Side-chain swaps in an antibody Fv modelled against a Lokiarchaeota PIN domain protein

The target is a PIN domain-containing protein from Candidatus Lokiarchaeota archaeon: MIILDISSAIHILNGNESLKNVIDKFGADKFGITSPTIFELYHGIYKLRYLKRKIPELNFENLLEDLEDFIKQLHVFSLNERAANLGAKIHMELKGKRQEIDVFDCLIAAIIITNGFKQIITRNQKHFEKIKELVLYTF

The starting Fv, with heavy (HC) and light (LC) chains each numbered sequentially, is: VH: QVQLQQSGDDLVKPGASVKLSCKASGYTSTKYFIDWIKQRPGQGLEWIGRISNDGSLIYYNEIFKGKATLTVDISSSTAYIQLSSLSSEDSAVYFCARPASGGGGLAYWGQGTSVTVSS VL: DIQMTQSPASLSASVGETVTITCRTSGDDNIELAWYQQKQGKSPQLLVYNDHNLADGVPSRFSGSGSVTQYTLKISSLQPEDFGNYYCQHTYFQLWTFGGGTKVEIK

Folding the sequences together gives this model.
């Protein structure tokens, strides 16, 4: 199981890469996404609708369709109590070492670890390199 | 080798329509976007919109909604832009471009097509 | 709207100088940024993509940096072939926006 983080998923949803090409590059292994990443993806699309300039209705409909199709191709892993506890621990341990990373990145790492996985595809290697339980890939 | 070959320059009358083409070759990815960019003489770049090579996804800059229509002919790997109700402000060079597979930004650009709207 | 301001609009520099060009946005961590060079009468060429990555064949004297609200293109030790126009461009959920451009002229 290889998990896409916020940065790798955003890169695909921005139109700079396709999920099919990522799957082809890393082989036929199972690919997953976490609920904090899903939140950030929907949040970005709804920001265009409700806070930024009014985008064409066709663009908004196509963005939602593209996101739904993207998620359907992935295994979804949700934030639970064990992952929330571990994510808070990771965040505070790194902050205590002056190596703080974003809260959502800590939650993503915690979801991966508590599900017994270790492989992450990220474009923010500097953020995750401080979490020794993870094996980092990029594209 | 990826190449984008655009149609020839065009001189058109106000109020007419024009349809420009961009033929893609040498690309091995099964899905990609073709982007269209406008540049008026002596001015900067303005993104018009993009279309997937299978026509399933289309995104427009709001400014060009109703002005530009993007289409694709899958069998010939050719993207089209139709510009309607032409005025002097539509006189520009129109580029097609596309991202590299596995990368970001617009890595491949056509040579540009100059559209001149004569009075 | 996500606003983008590119500065300066023009600059003059000598061969061997180091220059920086800035793009400022209204701010979002989900923005991805690219830089392009355009010489007079030519198509734009990609220099930097994904904020920091050099495109193939681009000399190492070019570098991109920044995040969120401010991004810079740095050109170390300007060469005669580096004079021309430069554009930033950001991507946000299939929306692509170019900056106003920066003309780099020989001093």
């Amino acid at each position: 199981m290889i998990i896409l983080d916020i940065s790798s998923a955003i890169h695909i949803l921005n139109g700079n890469e396709s999920l099919k090409n990522v799957i082809d590059k890393f082989g036929a292994d199972k690919f997953g996404i976490t609920s904090p990443t899903i939140f950030e993806l929907y949040h970005g699309i709804y920001k265009l609708r409700y806070l930024k300039r009014k985008i064409p209705e066709l663009n908004f409909e196509n963005l939602l369709e593209d996101l739904e199709d993207f998620i359907k191709q992935l295994h979804v892993f949700s934030l639970n109590e064990r992952a929330a506890n571990l994510g808070a621990k990771i965040h505070m341990e790194l902050k205590g070492k002056r190596q703080e990373i974003d809260v959502f990145d800590c939650l993503i790492a915690a979801i991966i670890i508590t599900n017994g996985f270790k492989q992450i595809i990220t474009r923010n290697q500097k953020h995750f390199e401080k979490i020794k339980e993870l094996v980092l890939y990029t594209f | 080798q990826v190449q984008l070959q655009q149609s020839g320059d065009d001189l058109v009358k106000p109020g007419a329509s024009v349809k420009l083409s961009c033929k893609a070759s040498g690309y091995t990815s099964t899905k990609y976007f073709i982007d269209w960019i406008k540049q008026r003489p002596g001015q900067g770049l303005e993104w018009i919109g993009r279309i997937s090579n299978d026509g399933s996804l289309i995104y427009y800059n709001e400014i060009f909604k109703g002005k530009a229509t993007l289409t694709v002919d899958i069998s010939s790997s050719t993207a089209y832009i139709q510009l309607s109700s032409l005025s002097s402000e539509d006189s520009a060079v129109y580029f097609c471009a596309r991202p590299a597979s596995g990368g970001g930004g617009l890595a491949y650009w056509g040579q540009g097509t100059s559209v001149t709207v004569s009075s | 709207d996500i606003q983008m301001t590119q500065s300066p609009a023009s600059l003059s520099a000598s061969v061997g100088e180091t220059v920086t060009i800035t793009c400022r946005t209204s701010g979002d961590d989900n923005i991805e940024l690219a830089w392009y060079q355009q010489k007079q009468g030519k198509s734009p060429q990609l220099l930097v993509y994904n904020d920091h990555n050099l495109a193939d064949g681009v000399p190492s004297r070019f570098s991109g940096s920044g995040s969120v609200t401010q991004y810079t293109l740095k050109i170390s030790s300007l060469q005669p072939e580096d004079f021309g126009n430069y554009y930033c461009q950001h991507t946000y959920f299939q929306l692509w926006t170019f900056g106003g451009g920066t003309k780099v002229e020989i001093k």

All structures and binding outcomes here are computer predictions, and none has been measured.

Step 1 is LC p.Thr91Ser, in CDR-L3, where the threonine rests against the target's Asn14 (residues without HC or LC are the target's throughout). Predicted binding is unchanged, and the starting Fv remains the working design. Serine only grazes Asn14, so the methyl group it lacks appears to matter little.

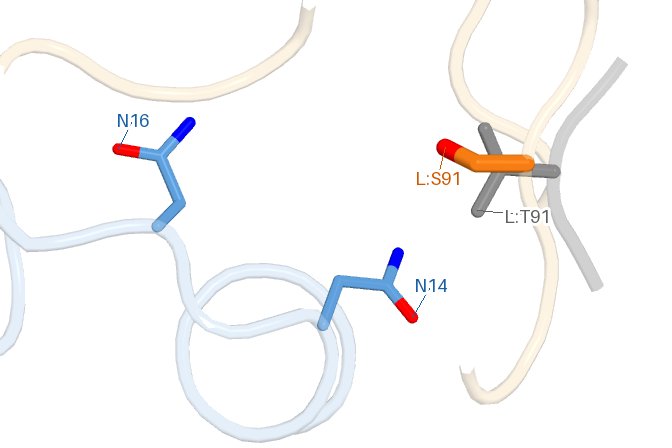
LC p.Thr91Ser beside Asn14 and Asn16, with the old side chain gray, the new one orange and target residues blue. These views use one predicted model apiece and draw its polar contacts as dashes; the text goes by what most predictions agree on, which may be fewer bonds.

Step 2 combines HC p.Leu57Ser with LC p.Glu32Tyr + p.Tyr92Met + p.Gln94Leu. HC Leu57 lies against Asn62 and Asp66, while LC Glu32 hydrogen-bonds to His11, Asn14 and Asn16 and pairs with Arg123. LC Tyr92 touches Leu48, and LC Gln94 touches Asn14 and Leu63. The variant ranks lower and is dropped. It has no reliable modelled placement, so the loss cannot be traced to any contact.

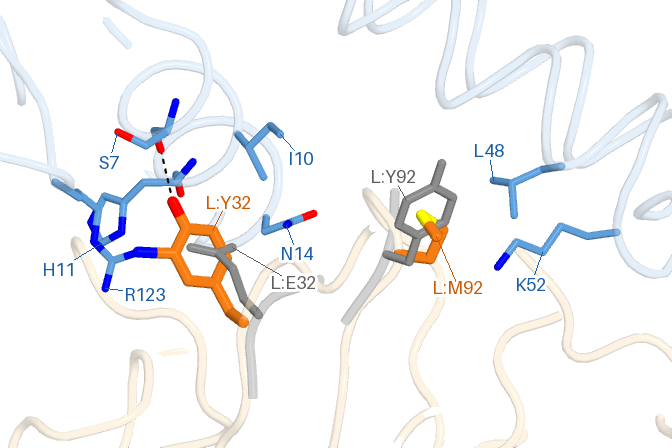
LC p.Glu32Tyr + p.Tyr92Met near His11, Asn14, Leu48 and Arg123.

Step 3 is LC p.Glu32Asp + p.Asn50Pro + p.Asn53Thr + p.Phe93Ala. LC Glu32 holds the polar network just described, LC Asn50 touches Arg123, and LC Asn53 has no lasting partner. LC Phe93 fills a largely nonpolar patch formed by Ile10, Leu13, Leu41, Gly44, Ile45, Leu48 and Leu63. A large predicted loss rules the set out. The binding geometry is uncertain; alanine may leave the patch unfilled, but the other swaps could also be responsible.

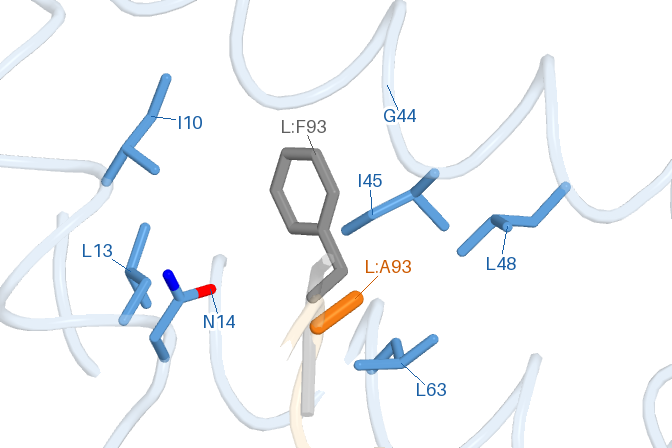
LC p.Phe93Ala among Ile10, Leu13, Ile45, Leu48 and Leu63.

Step 4, HC p.Leu57Arg, replaces the CDR-H2 leucine lying against Asn62 and Asp66. Predicted binding is greatly improved, and this becomes the working design. Arginine still lies along the helix and now forms salt bridges with Glu65, Asp66 and Asp69, while nearby HC Tyr59 gains a hydrogen bond to Asp66. A long, positive side chain probably complements this acidic face as leucine cannot.

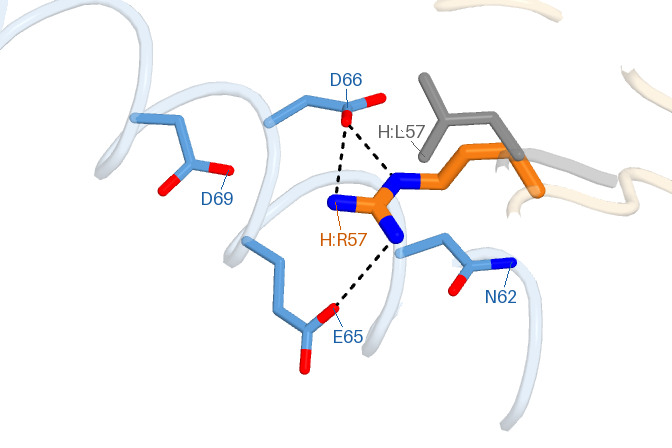
HC p.Leu57Arg beside Asn62, Glu65, Asp66 and Asp69.

Step 5 is LC p.Glu32Tyr alone, in CDR-L1. The glutamate hydrogen-bonds to His11 and Asn16 and forms a salt bridge with Arg123. The variant is expected to be a weaker binder and is not kept. Tyrosine contacts Ile10, His11, Asn16 and Arg123, but its hydrogen bond goes to the Ser7 backbone. In this loop context, the ring apparently fails to repay the lost polar bonds.

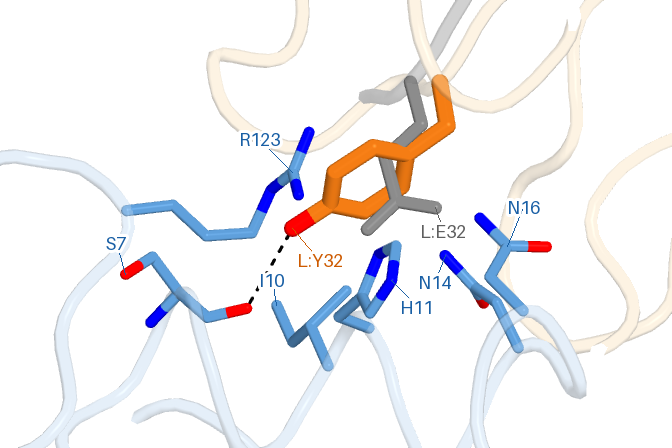
LC p.Glu32Tyr near Ser7, His11, Asn16 and Arg123.

Step 6, HC p.Gly103Met, alters a CDR-H3 glycine whose backbone hydrogen-bonds to that of Asn16. The ranking holds level, and glycine stays. Methionine only brushes Asn16, while HC Ser101 gains a hydrogen bond to Glu17 and LC Asp51 loses its salt bridge with Arg123. These shifts may roughly cancel.

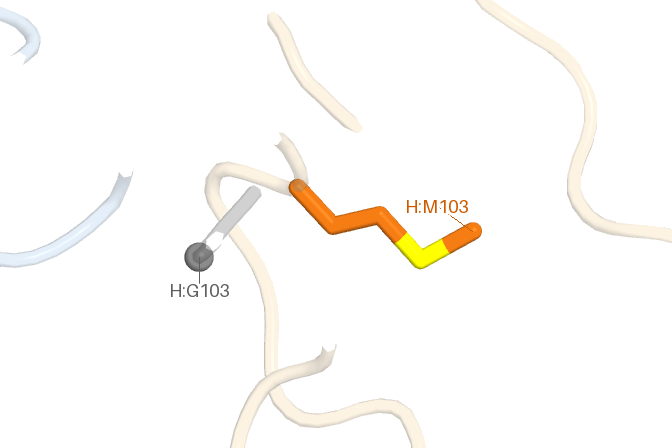
HC p.Gly103Met, with the old binder laid onto the new pose and no target residue close enough to draw.

Step 7 is LC p.Tyr92Leu, removing the CDR-L3 ring that leans on Leu48. Predicted binding is reduced, so tyrosine is retained. Leucine scarcely reaches Leu48 or Asn14, and the salt bridge from LC Asp28 to Lys47 disappears. The shorter, branched side chain seems to cover this surface less well.

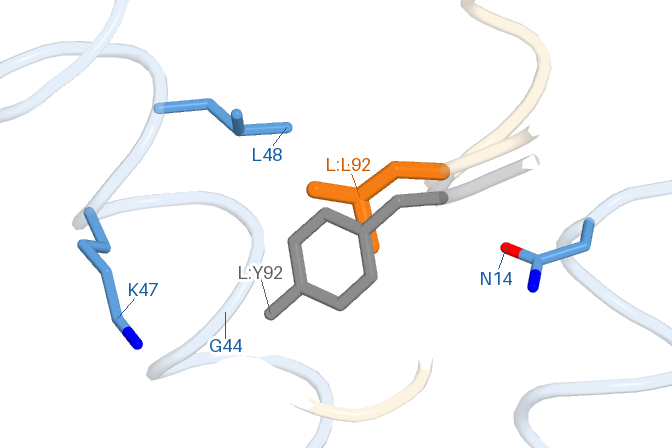
LC p.Tyr92Leu near Asn14, Lys47 and Leu48.

Step 8 joins HC p.Arg57Phe + p.Ile58Val to LC p.Asp29Tyr + p.Asp51Ser. HC Arg57 pairs with the acidic helix, and the HC Ile58 backbone bonds to Asn62. LC Asp29 grazes His127, and LC Asp51 pairs with Arg123. This variant ranks far lower and is discarded. HC Phe57 covers the same helix without salt bridges, HC Val58 keeps the backbone bond, and neither new LC residue holds a contact. Lost charge pairing is a likely cause, although no swap is isolated.

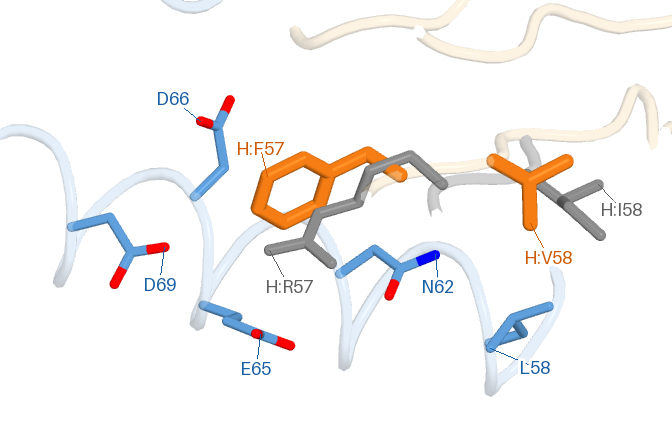
HC p.Arg57Phe + p.Ile58Val near Leu58, Asn62, Glu65, Asp66 and Asp69.

Step 9 repeats LC p.Thr91Ser, now alongside HC Arg57, with the threonine still against Asn14. There is neither a predicted gain nor a loss, and the working design stands. LC Ser91 hydrogen-bonds to Asn16 and, through its backbone, to Asn14. The added bonds bring no evident benefit, suggesting that either small hydroxyl residue serves.

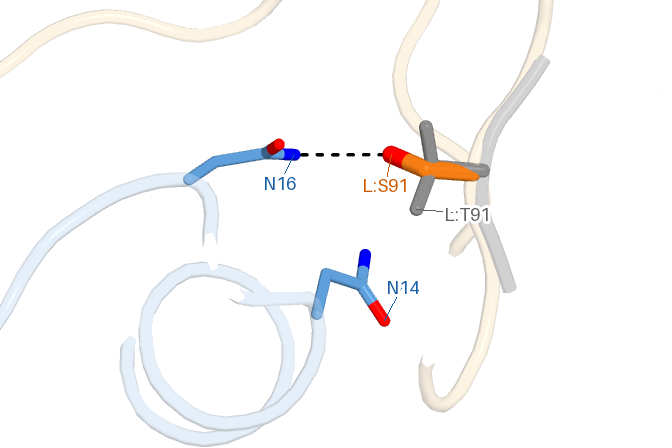
LC p.Thr91Ser beside Asn14 and Asn16.

Step 10, LC p.Tyr92Trp, enlarges the ring resting on Leu48. The result is a large predicted loss, and the swap is set aside. Tryptophan reaches both Leu48 and Ile10, but neighbouring LC Phe93 loses Ile10 and HC Gly103 loses its bond to Asn16. The indole may crowd its neighbour; taken with step 7, this suggests that the site suits tyrosine's size and shape.

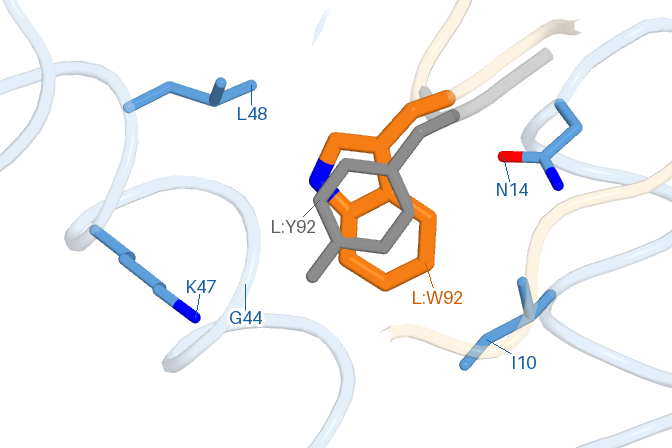
LC p.Tyr92Trp near Ile10, Gly44 and Leu48.

Step 11 is HC p.Arg57Leu with LC p.Asp29Ala + p.Tyr92Thr + p.Gln94Leu. These replace, respectively, the partner of the acidic helix, a faint contact with His127, the ring on Leu48 and a contact with Asn14 and Leu63. Predicted binding is sharply reduced, and none is kept. No dependable pose emerges, but undoing step 4 probably accounts for part of the drop.

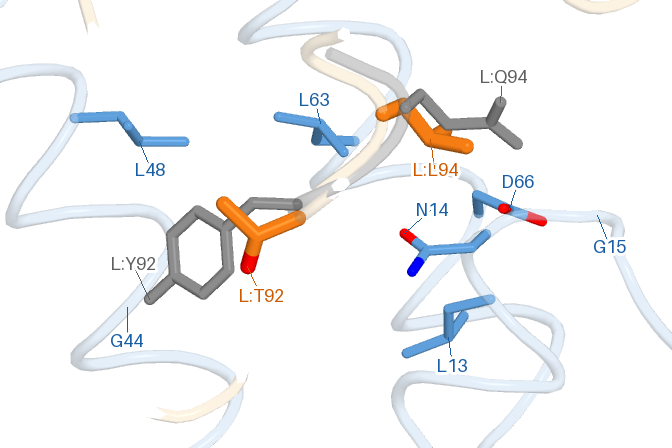
LC p.Tyr92Thr + p.Gln94Leu near Asn14, Leu48 and Leu63.

Step 12 is LC p.Ile31Gly + p.Glu32Tyr + p.Thr91Ser + p.Phe93Leu. LC Ile31 grazes Arg123, LC Glu32 bonds to His11, Asn16 and Arg123, LC Thr91 touches Asn14, and LC Phe93 occupies the nonpolar patch. The combination ranks higher and becomes the working design. LC Tyr32 now hydrogen-bonds to His11 and Arg123, and LC Ser91 to Asn14. LC Leu93 covers most of the patch, though not Leu41, and LC Gly31 still just reaches Arg123. Glycine may let the adjacent tyrosine settle differently than in step 5, but the gain belongs to the set.

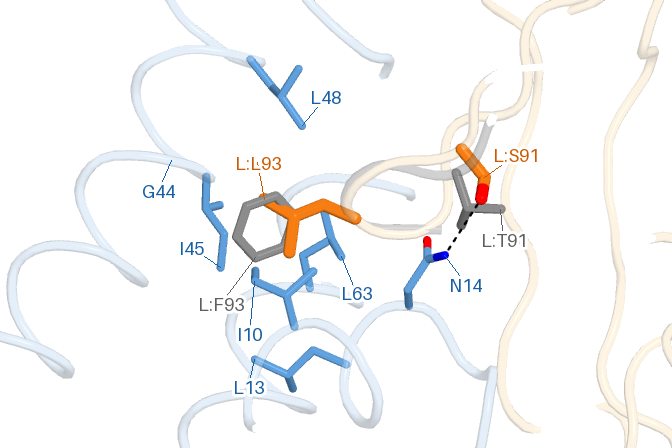
LC p.Thr91Ser + p.Phe93Leu near Ile10, Asn14, Ile45, Leu48 and Leu63.

Step 13 is HC p.Tyr59Ile with LC p.Ser91His + p.Leu93Ile + p.Leu95Trp. HC Tyr59 lies on Asn59, Asn62 and Leu63 and bonds to Asp66. LC Ser91 bonds to Asn14, LC Leu93 sits in the patch, and LC Leu95 skims Leu48, Arg53 and Ile55. A much weaker binder is expected, so the working design is left alone. Without a trustworthy pose, added CDR-L3 bulk and the missing tyrosine hydroxyl are only possible explanations.

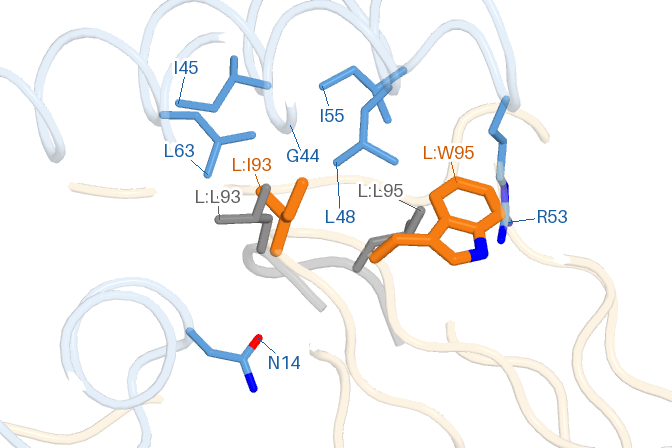
LC p.Leu93Ile + p.Leu95Trp laid onto the earlier design's pose, near Ile45, Leu48, Arg53 and Ile55.

Step 14 returns to HC p.Gly103Met, where the glycine now only grazes Asn16. This yields a predicted gain and is carried forward. Methionine makes the same faint contact, so the contacts do not explain the result. Unlike in step 6, the glycine has no backbone bond to give up, which may matter.

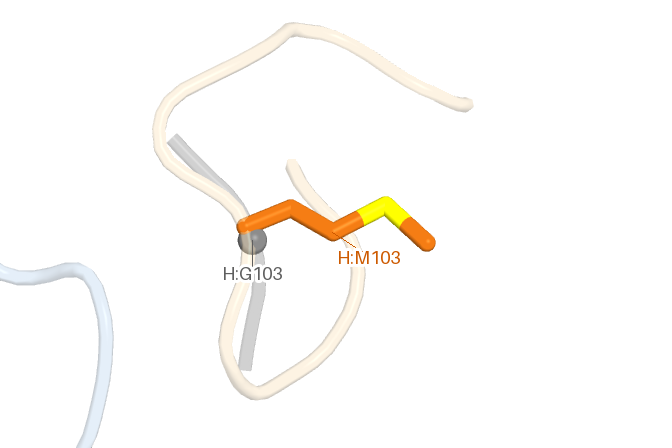
HC p.Gly103Met, with no target residue close enough to draw.

Step 15, LC p.Tyr32Glu, removes the ring that lies against His11 and Arg123 and hydrogen-bonds to His11. The reversion ranks lower, and tyrosine stays. Glutamate recovers bonds to His11, Asn16 and Arg123, but LC Tyr92 and LC Gln94 lose their backbone bonds to Asn14. Set against step 5, this implies that the preferred residue depends on its surroundings.

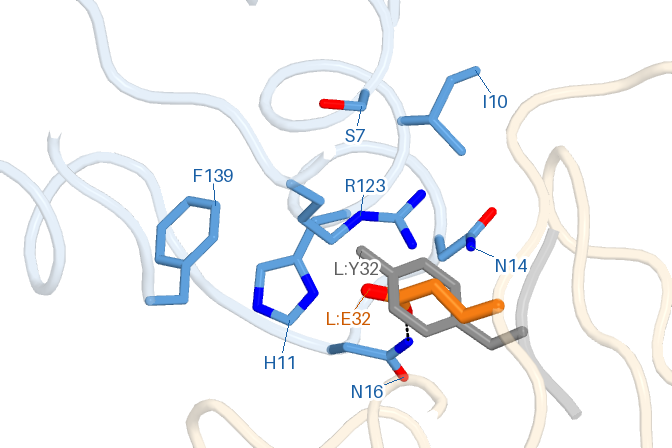
LC p.Tyr32Glu near His11, Asn14, Asn16 and Arg123.

The best design overall is that of step 14, carrying HC p.Leu57Arg + p.Gly103Met and LC p.Ile31Gly + p.Glu32Tyr + p.Thr91Ser + p.Phe93Leu. It ranks far above the start and has a confidently modelled interface. Its sequence is: VH: QVQLQQSGDDLVKPGASVKLSCKASGYTSTKYFIDWIKQRPGQGLEWIGRISNDGSRIYYNEIFKGKATLTVDISSSTAYIQLSSLSSEDSAVYFCARPASGMGGLAYWGQGTSVTVSS VL: DIQMTQSPASLSASVGETVTITCRTSGDDNGYLAWYQQKQGKSPQLLVYNDHNLADGVPSRFSGSGSVTQYTLKISSLQPEDFGNYYCQHSYLQLWTFGGGTKVEIK

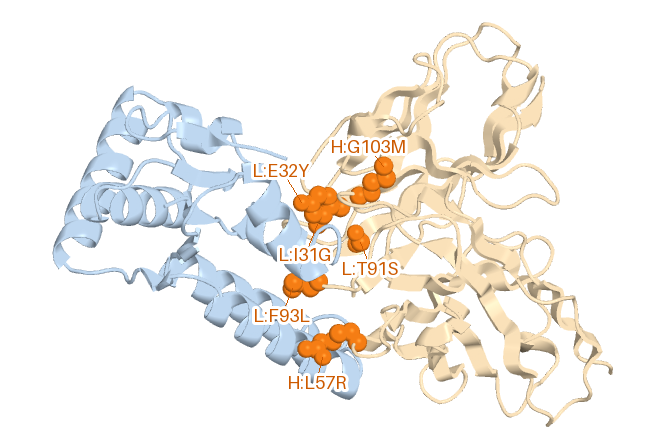
The final complex, with the target pale blue, the binder pale orange and side chains that differ from the start as orange spheres.

For this target, the predictions most clearly favor a long, positive side chain at HC position 57, facing Glu65 and Asp66, with HC Tyr59 bonding to Asp66 alongside. In CDR-L3 they favor tyrosine at LC 92 against Leu48, and a sizeable hydrophobic residue, leucine or phenylalanine, at LC 93 among Ile10, Ile45 and Leu48. Serine or threonine serves at LC 91, in a loop that hydrogen-bonds extensively to Asn14. Against His11 and Arg123, LC Tyr32 is preferred in the background containing LC Gly31, Ser91 and Leu93, and glutamate in the earlier one. HC Met103 likewise helps only in the later background. The predictions argue against an uncharged residue at HC 57, leucine or tryptophan at LC 92, and assuming that a swap behaves alike when its neighbours change.